The target is a DUF3168 domain-containing protein.

Target sequence: MSYTSGAALQAAVFDLLSGDAALGALLDGGIHDAPVPGTPSGSHVFLGPEDVIDRSDASGPGSEHRFTVSIVSDAPGFRRAKEIAARIGAILPEAPLALSEGRLVGLWFDRAQARRIEGGAVRRIDLRFRARIEG

Starting nanobody binder, numbered sequentially along the chain: EVQLVESGGGLVQPGGSLRLSCAASGRLLQIKSMGWFRQAPGKGRELVASIRYNTPKRYYPDSVEGRFTISRDNAKRMVYLQMNSLRAEDTAVYYCAAFQVPDSFTLYIYWGQGTQVTVSS

A model of the two together, with the target as the first chain:
């Protein structure tokens, strides 16, 4: 039961991010459900892996979803990647997502991790979020 | 691939009007929306109008509401931006963009090369 909410959550997160015009203005490469192969050009976001933890109790089924939203950019320095991360961090935590399955109880920012990849040519920021879903 | 070519930019006096055109070609299936963005020197790109492909729903930020109108002609594969009551702060390069959503988890964004709009006396 708890695992079936993962698809609903990912779809709702995608709908929120893909519908935000300010975020869209920062992206050249769009939003994807996996890392784009090869050396990235421009700036894009991908939805990363999800961990699901059973939180069911005597009142009914529940789960905690820990998922990553990753930003990749070839712009010099971390400024562009941080602008994208800041926009996602402004719109996603506590967003009142409408799920096709389950009920979102909470959605929280957990942590951010920045690093250089591709020999320093590309910046990556991984944003980790937690969502609590019941039903 | 989606290709976008803007036209119609130019120099106009404050209070004037200008109509931008965007010709779309290539693989146009599953385009969810199209929009116009602008970028002034030293600034980021900002949305000025968008239109959903399968409904008449349109969006404008407060800075252009009532002055700009987006429209489309699906038969000609064209999107237009009518800009009225132009101000100096509307000076920017204007870009057409297409938002393609082939599935629930992927967004491709295609940009044109831009057309310059300059509003000055």
């Amino acid at each position: 039961m708890s695992y079936t909410s993962g698809a609903a959550l990912q779809a709702a997160v995608f709908d929120l991010l893909s519908g935000d015009a300010a975020l869209g203005a920062l992206l050249d490469g769009g939003i994807h459900d996996a890392p784009v192969p090869g050396t990235p050009s421009g700036s894009h976001v991908f939805l990363g892996p999800e961990d699901v933890i059973d939180r069911s109790d005597a009142s009914g089924p529940g789960s905690e979803h820990r998922f990553t939203v990753s930003i990749v950019s070839d712009a010099p320095g971390f400024r562009r990647a941080k602008e994208i991360a800041a926009r996602i961090g402004a719109i996603l935590p506590e967003a009142p997502l409408a799920l096709s399955e389950g009920r979102l109880v909470g959605l929280w920012f957990d942590r951010a991790q920045a690093r250089r990849i591709e020999g320093g040519a590309v910046r990556r920021i991984d944003l980790r979020f937690r969502a609590r879903i019941e039903g | 691939e989606v290709q976008l070519v803007e036209s119609g930019g130019g120099l106009v006096q404050p209070g004037g009007s200008l109509r931008l055109s965007c010709a779309a070609s290539g693989r146009l299936l599953q385009i969810k929306s199209m929009g116009w963005f602008r970028q002034a020197p030293g600034k980021g790109r900002e949305l000025v109008a968008s239109i959903r492909y399968n409904t008449p729903k349109r969006y404008y930020p407060d800075s252009v509401e009532g002055r700009f109108t987006i429209s489309r002609d699906n038969a000609k594969r064209m999107v237009y931006l009518q800009m009225n009551s132009l101000r100096a702060e509307d000076t920017a390069v204007y870009y057409c963009a297409a938002f393609q959503v082939p599935d629930s988890f992927t967004l491709y964004i295609y940009w044109g090369q831009g057309t310059q709009v300059t509003v000055s006396s």

All structures here are computed rather than measured, so read every effect on binding as a prediction.

The first mutant changes S to N at position 104 and Y to N at position 108, both in the binder's CDR3 loop, and predicted affinity turns out far lower. In the parent sequence, S104 grazes target F14 and Y108 rests against target H32. The mutant has no reliable pose. Losing the ring beside H32 could matter, but the two effects cannot be separated.

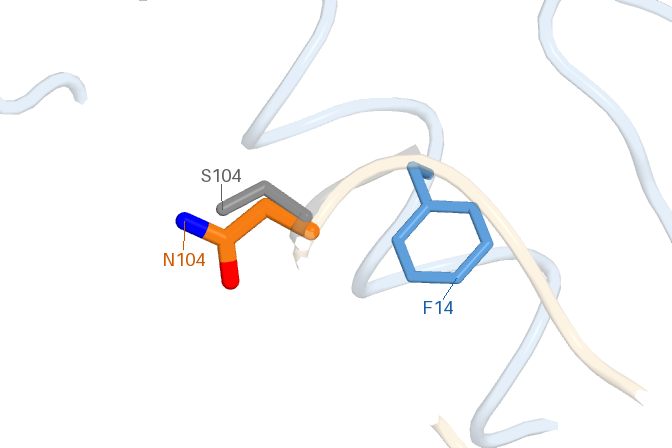
S to N at position 104 near target F14, with the old side chain in gray, the new one in orange and target residues in blue. Each close-up shows one of several predicted models, with close polar atoms joined by dashes; the text goes by what most predictions agree on, which may be fewer bonds.

With T to Y at position 106, the modeled binder holds the target much less firmly. T106 lightly brushes target F14, I31, H32 and D33, while the tyrosine version finds no convincing placement. A large ring may not fit so close to these residues.

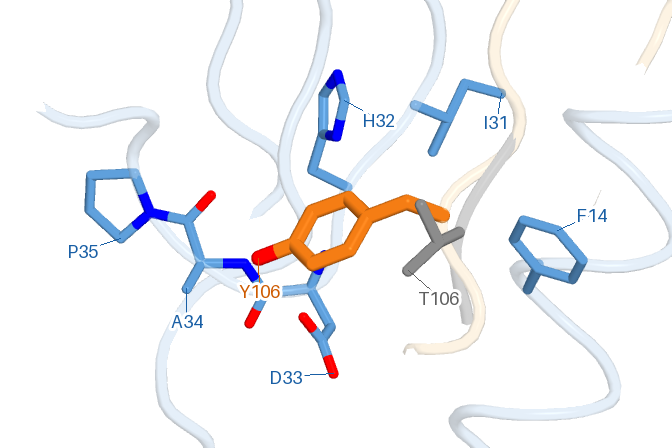
T to Y at position 106, laid onto the earlier pose beside target F14 and I31 through P35.

T to L at the same position computes as strongly negative for binding, again without a dependable pose. Leucine is smaller than tyrosine, yet both outgrow threonine and lack its branching next to the backbone. Size or loop shape may matter more here than the light contacts suggest.

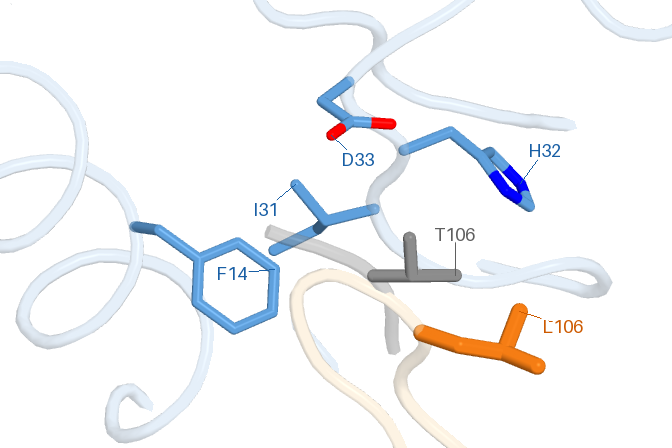
T to L at position 106, with target F14, I31, H32 and D33.

Taken on its own, F to H at position 105 appears to disfavor binding heavily in the model. The binder's F105 lies against target Q10 and D33, and its backbone hydrogen-bonds to that of D33. Histidine keeps a ring, but a smaller, more polar one, and no clear pose emerges.

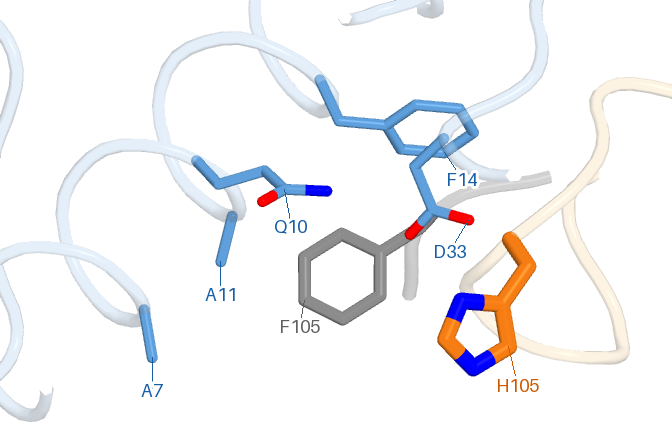
F to H at position 105, with target A7, Q10, A11, F14 and D33.

Built into the parent sequence, F to Q at position 105 greatly loosens predicted binding and also leaves the pose uncertain. Both histidine and glutamine give up nonpolar surface, which this parent may rely on beside target Q10 and D33.

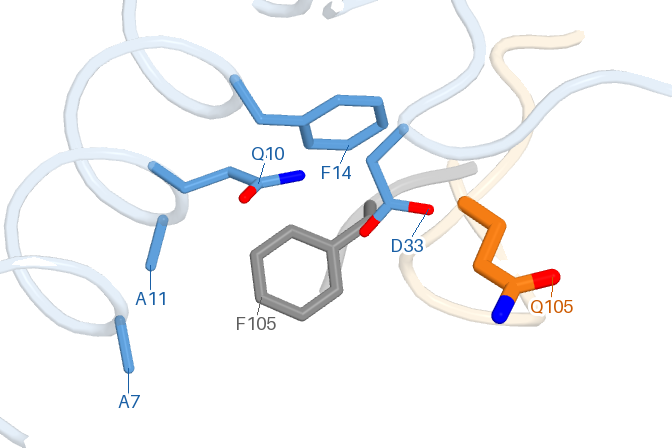
F to Q at position 105, with target A7, Q10, A11, F14 and D33.

Against the parent sequence, I to Y at position 109 is predicted to be far weaker. This CDR3 isoleucine nestles against L27 and G30 in a target loop. The mutant has no trustworthy pose, perhaps because a broad, rigid ring is hard to accommodate there.

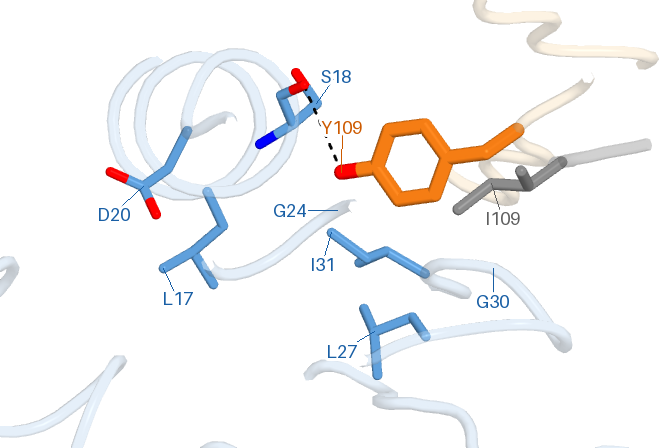
I to Y at position 109, with target residues including G24, L27, G30 and I31.

Following S to V at position 33 and F to Y at position 105, predicted affinity turns out higher. In CDR1, S33 has no steady contact, whereas V33 sets a small nonpolar group against target G19, a helix residue whose lack of a side chain leaves room. Y105 still touches target D33, though the Q10 contact and backbone hydrogen bond go. The binder's K32 also gains a salt bridge and a hydrogen bond with target D15 and leans on S18. Neither mutation can take sole credit, and both enter the parent sequence.

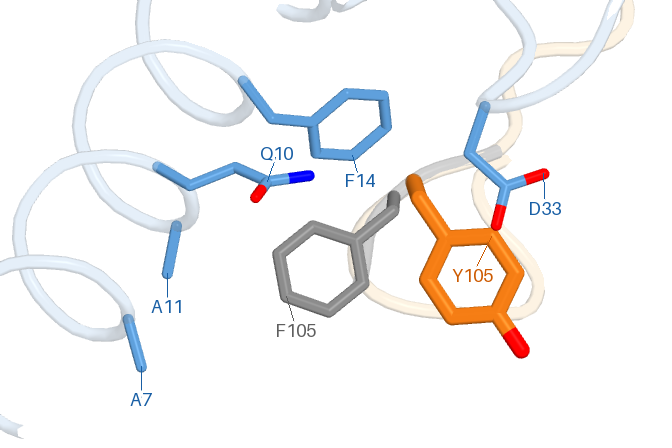
F to Y at position 105, with target A7, Q10, A11, F14 and D33.

With S to I at position 104 and L to V at position 107, the binder is expected to hold the target much less firmly. S104 only skims target F14, but L107 sits against S18 and I31 and forms a backbone hydrogen bond with I31. Both replacements branch next to the backbone and could reshape the loop, though no firm pose is available to show it.

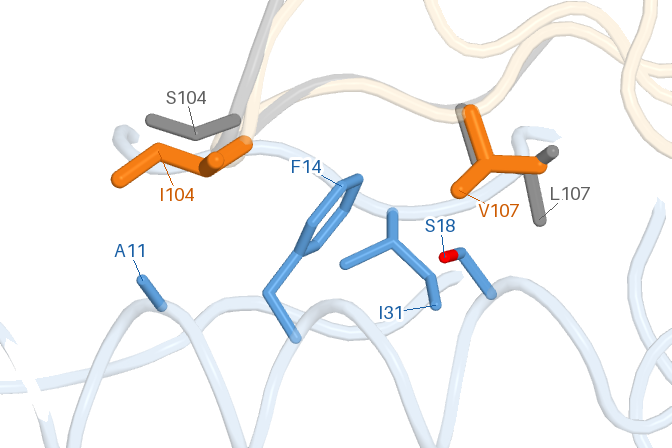
S to I at position 104 and L to V at position 107, laid onto the earlier pose near target A11, F14, S18 and I31.

Y to L at position 105 with L to Q at position 107 computes as negative for binding. Locally the pair looks reasonable: L105 regains the backbone bond with target D33, and the polar Q107 adds hydrogen bonds to the backbone of S18 and I31. Elsewhere, binder K32 loses its hydrogen bonds to target D15 and S18, and framework R45 loses its salt bridge with target D28. The new bonds may not repay those losses.

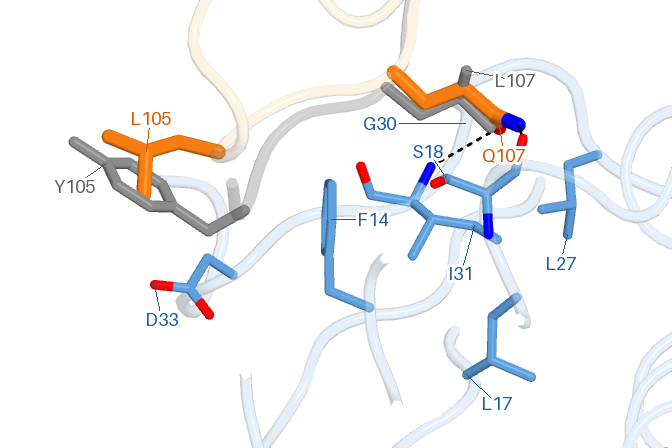
Y to L at position 105 and L to Q at position 107, with target residues including S18, G30, I31 and D33.

Alone, L to V at position 107 appears to disfavor modeled binding sharply, with no settled pose. Valine is one carbon shorter and may not reach across to target S18 and I31. This mutation could by itself account for the earlier result with I104.

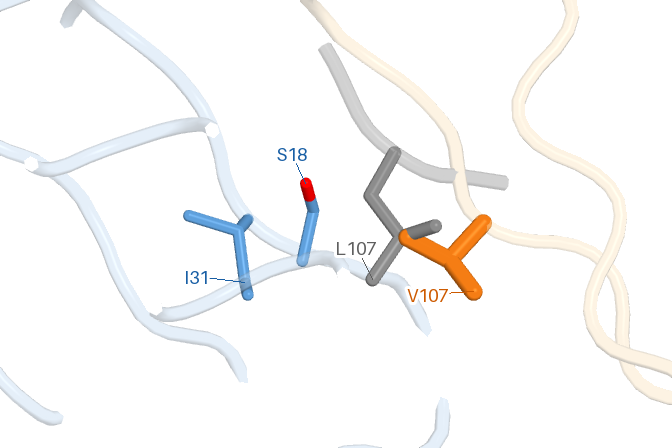
L to V at position 107, with target S18 and I31.

Introducing S to Q at position 104 and Y to G at position 105 loosens predicted binding. Q104 just reaches target D33. G105 makes a backbone hydrogen bond with D33 but has no side chain to pack, and glycine probably makes the loop more flexible. Binder K32 swaps its hydrogen bond to target D15 for simple contact, and the R45 salt bridge goes.

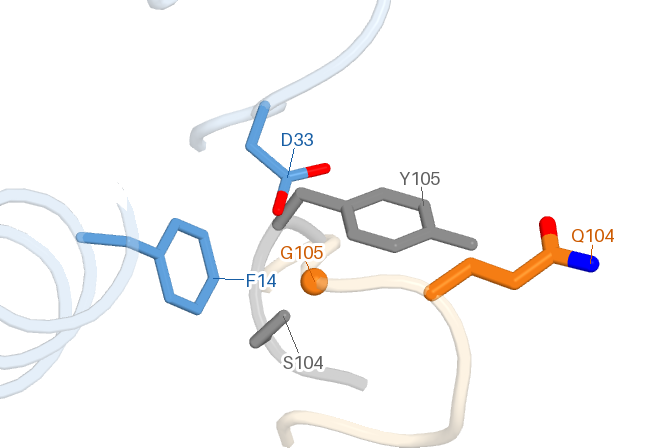
S to Q at position 104 and Y to G at position 105, with target F14 and D33.

Compared with the parent sequence, K to Y at position 32 is predicted to be far weaker. This CDR1 lysine pairs its positive charge with target D15, hydrogen-bonds to D15 and S18, and lies along S18 and G19. Tyrosine cannot form that salt bridge, a likely reason why no credible pose remains.

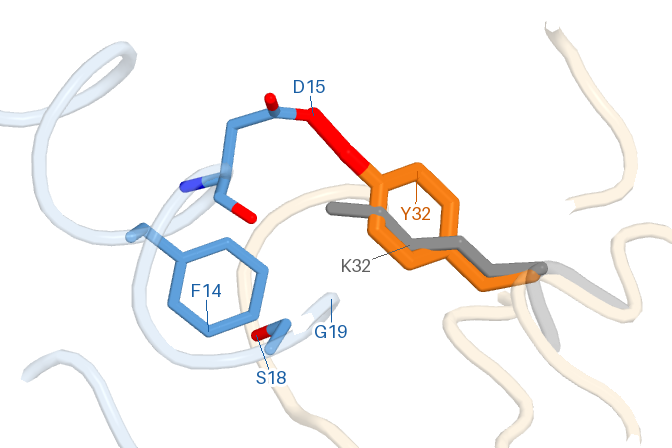
K to Y at position 32, with target F14, D15, S18 and G19.

After D to Y at position 103 and L to Y at position 107, computed affinity turns out lower. Y103 gives up the aspartate's faint contact with target F14. Y107 keeps S18 and reaches G24 and G30, but loses I31 and its backbone bond, suggesting that the larger ring displaces the loop. The R45 salt bridge also goes, despite new contacts from binder K32 to target D15 and binder Y105 to target F14.

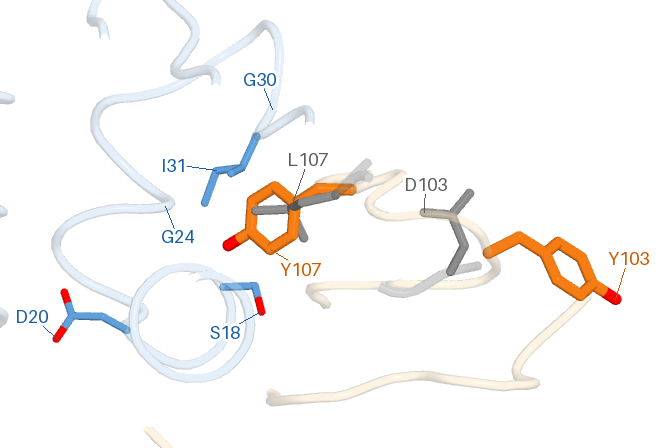
D to Y at position 103 and L to Y at position 107, with target S18, D20, G24, G30 and I31.

With I to K at position 109, the modeled binder holds the target more firmly. Where isoleucine packs against target G24 and L27, lysine hydrogen-bonds to the backbone of G24, A25 and L27. A helix ends here, and its exposed carbonyl oxygens plausibly welcome a flexible, positively charged side chain, which tyrosine is not.

The wider interface shifts too. Binder V33 reaches target A21, F99 meets A25, and R52 in CDR2 forms a salt bridge with D15. The R45 salt bridge disappears, so it seems dispensable, as do the lost K32 hydrogen bond to D15 and L107 contact with S18. K109 joins the parent sequence.

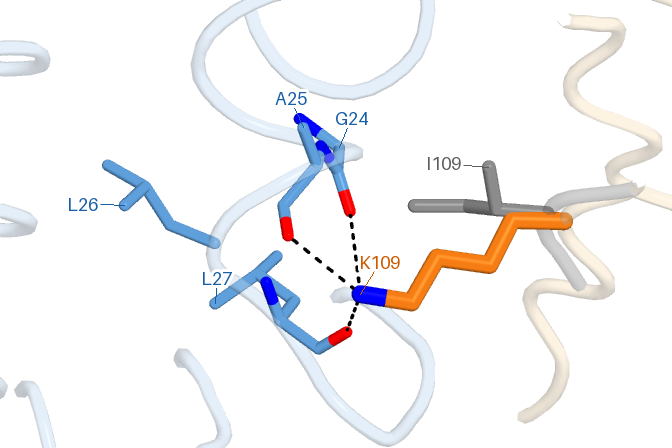
I to K at position 109, with the old binder laid onto the new pose beside target G24, A25, L26 and L27.

S to Q at position 104, by itself, computes as positive for binding. In the current parent, S104 already touches target F14 and D33 and hydrogen-bonds to D33. Q104 keeps these contacts but drops a backbone bond with target H32, so the contacts do not explain the gain. Q104 is carried forward, and its earlier showing may have owed more to G105 or to the different parent.

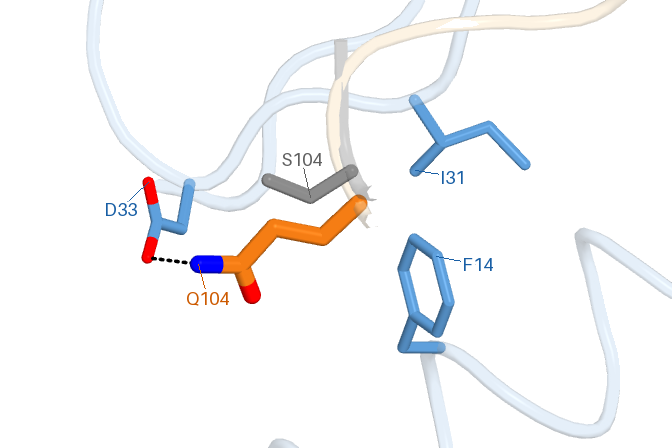
S to Q at position 104, with target F14, I31 and D33.

Together, K to Y at position 32 and L to V at position 107 appear to disfavor predicted binding severely, leaving no reliable pose. The pair removes the lysine's salt bridge with target D15 and shortens a leucine that now rests on target G24 and L27. Each was costly alone, and the newer parent does not rescue the combination.

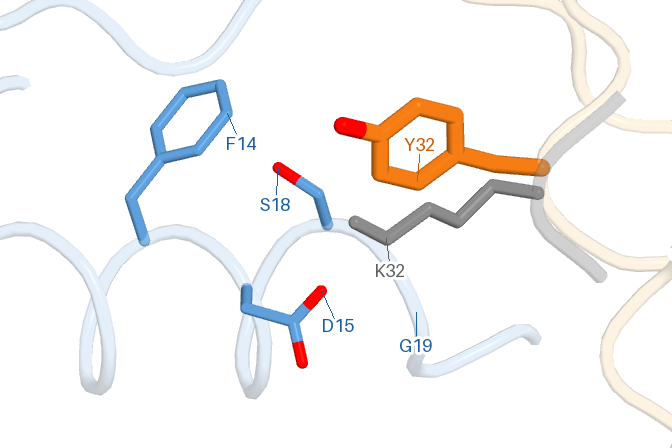
K to Y at position 32, with target F14, D15, S18 and G19.

Placed in the parent sequence, Y to E at position 108 loosens modeled binding. Neither residue steadily touches the target, so the effect is probably indirect, through loop shape or added negative charge near an acidic surface. Binder K109 gains a hydrogen bond to target G24, but binder K32, V101 and W111 lose their contacts with G19, S18 and A25, respectively.

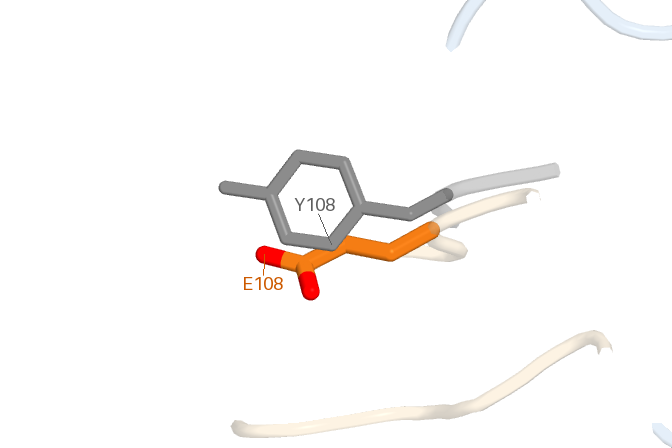
Y to E at position 108, with no target residue close enough to be drawn.

The best design carries S to V at position 33, S to Q at position 104, F to Y at position 105 and I to K at position 109. It is predicted to bind far better than the start, with moderate confidence in its interface.

Final sequence: EVQLVESGGGLVQPGGSLRLSCAASGRLLQIKVMGWFRQAPGKGRELVASIRYNTPKRYYPDSVEGRFTISRDNAKRMVYLQMNSLRAEDTAVYYCAAFQVPDQYTLYKYWGQGTQVTVSS

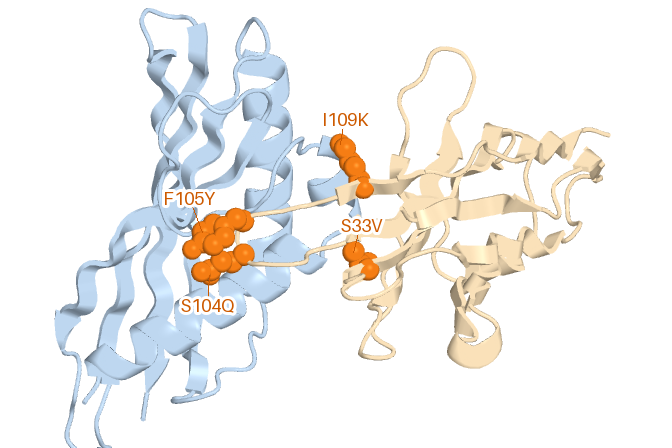
The final complex, with the target in pale blue, the binder in pale orange and side chains that differ from the start as orange spheres.

The predictions favor a binder that offers positive charge in two places: K32 and R52 at target D15, and K109 at the target backbone around A25 and L27. Between them, the target's small G19, A21, A22, G24 and A25 suit nonpolar cover from binder V33, F37, L47, F99 and W111. In CDR3, the favored arrangement has V101 against target F14 and S18, a polar Q104 at F14 and D33, an aromatic Y105 at H32, and L107 against G24 and L27.

The models discourage tyrosine at binder positions 32 and 109, histidine or glutamine at 105, bulkier residues than threonine at 106, valine at 107 and glutamate at 108. They also advise caution with residues that hardly touch the target, since changing one can still weaken the predicted complex.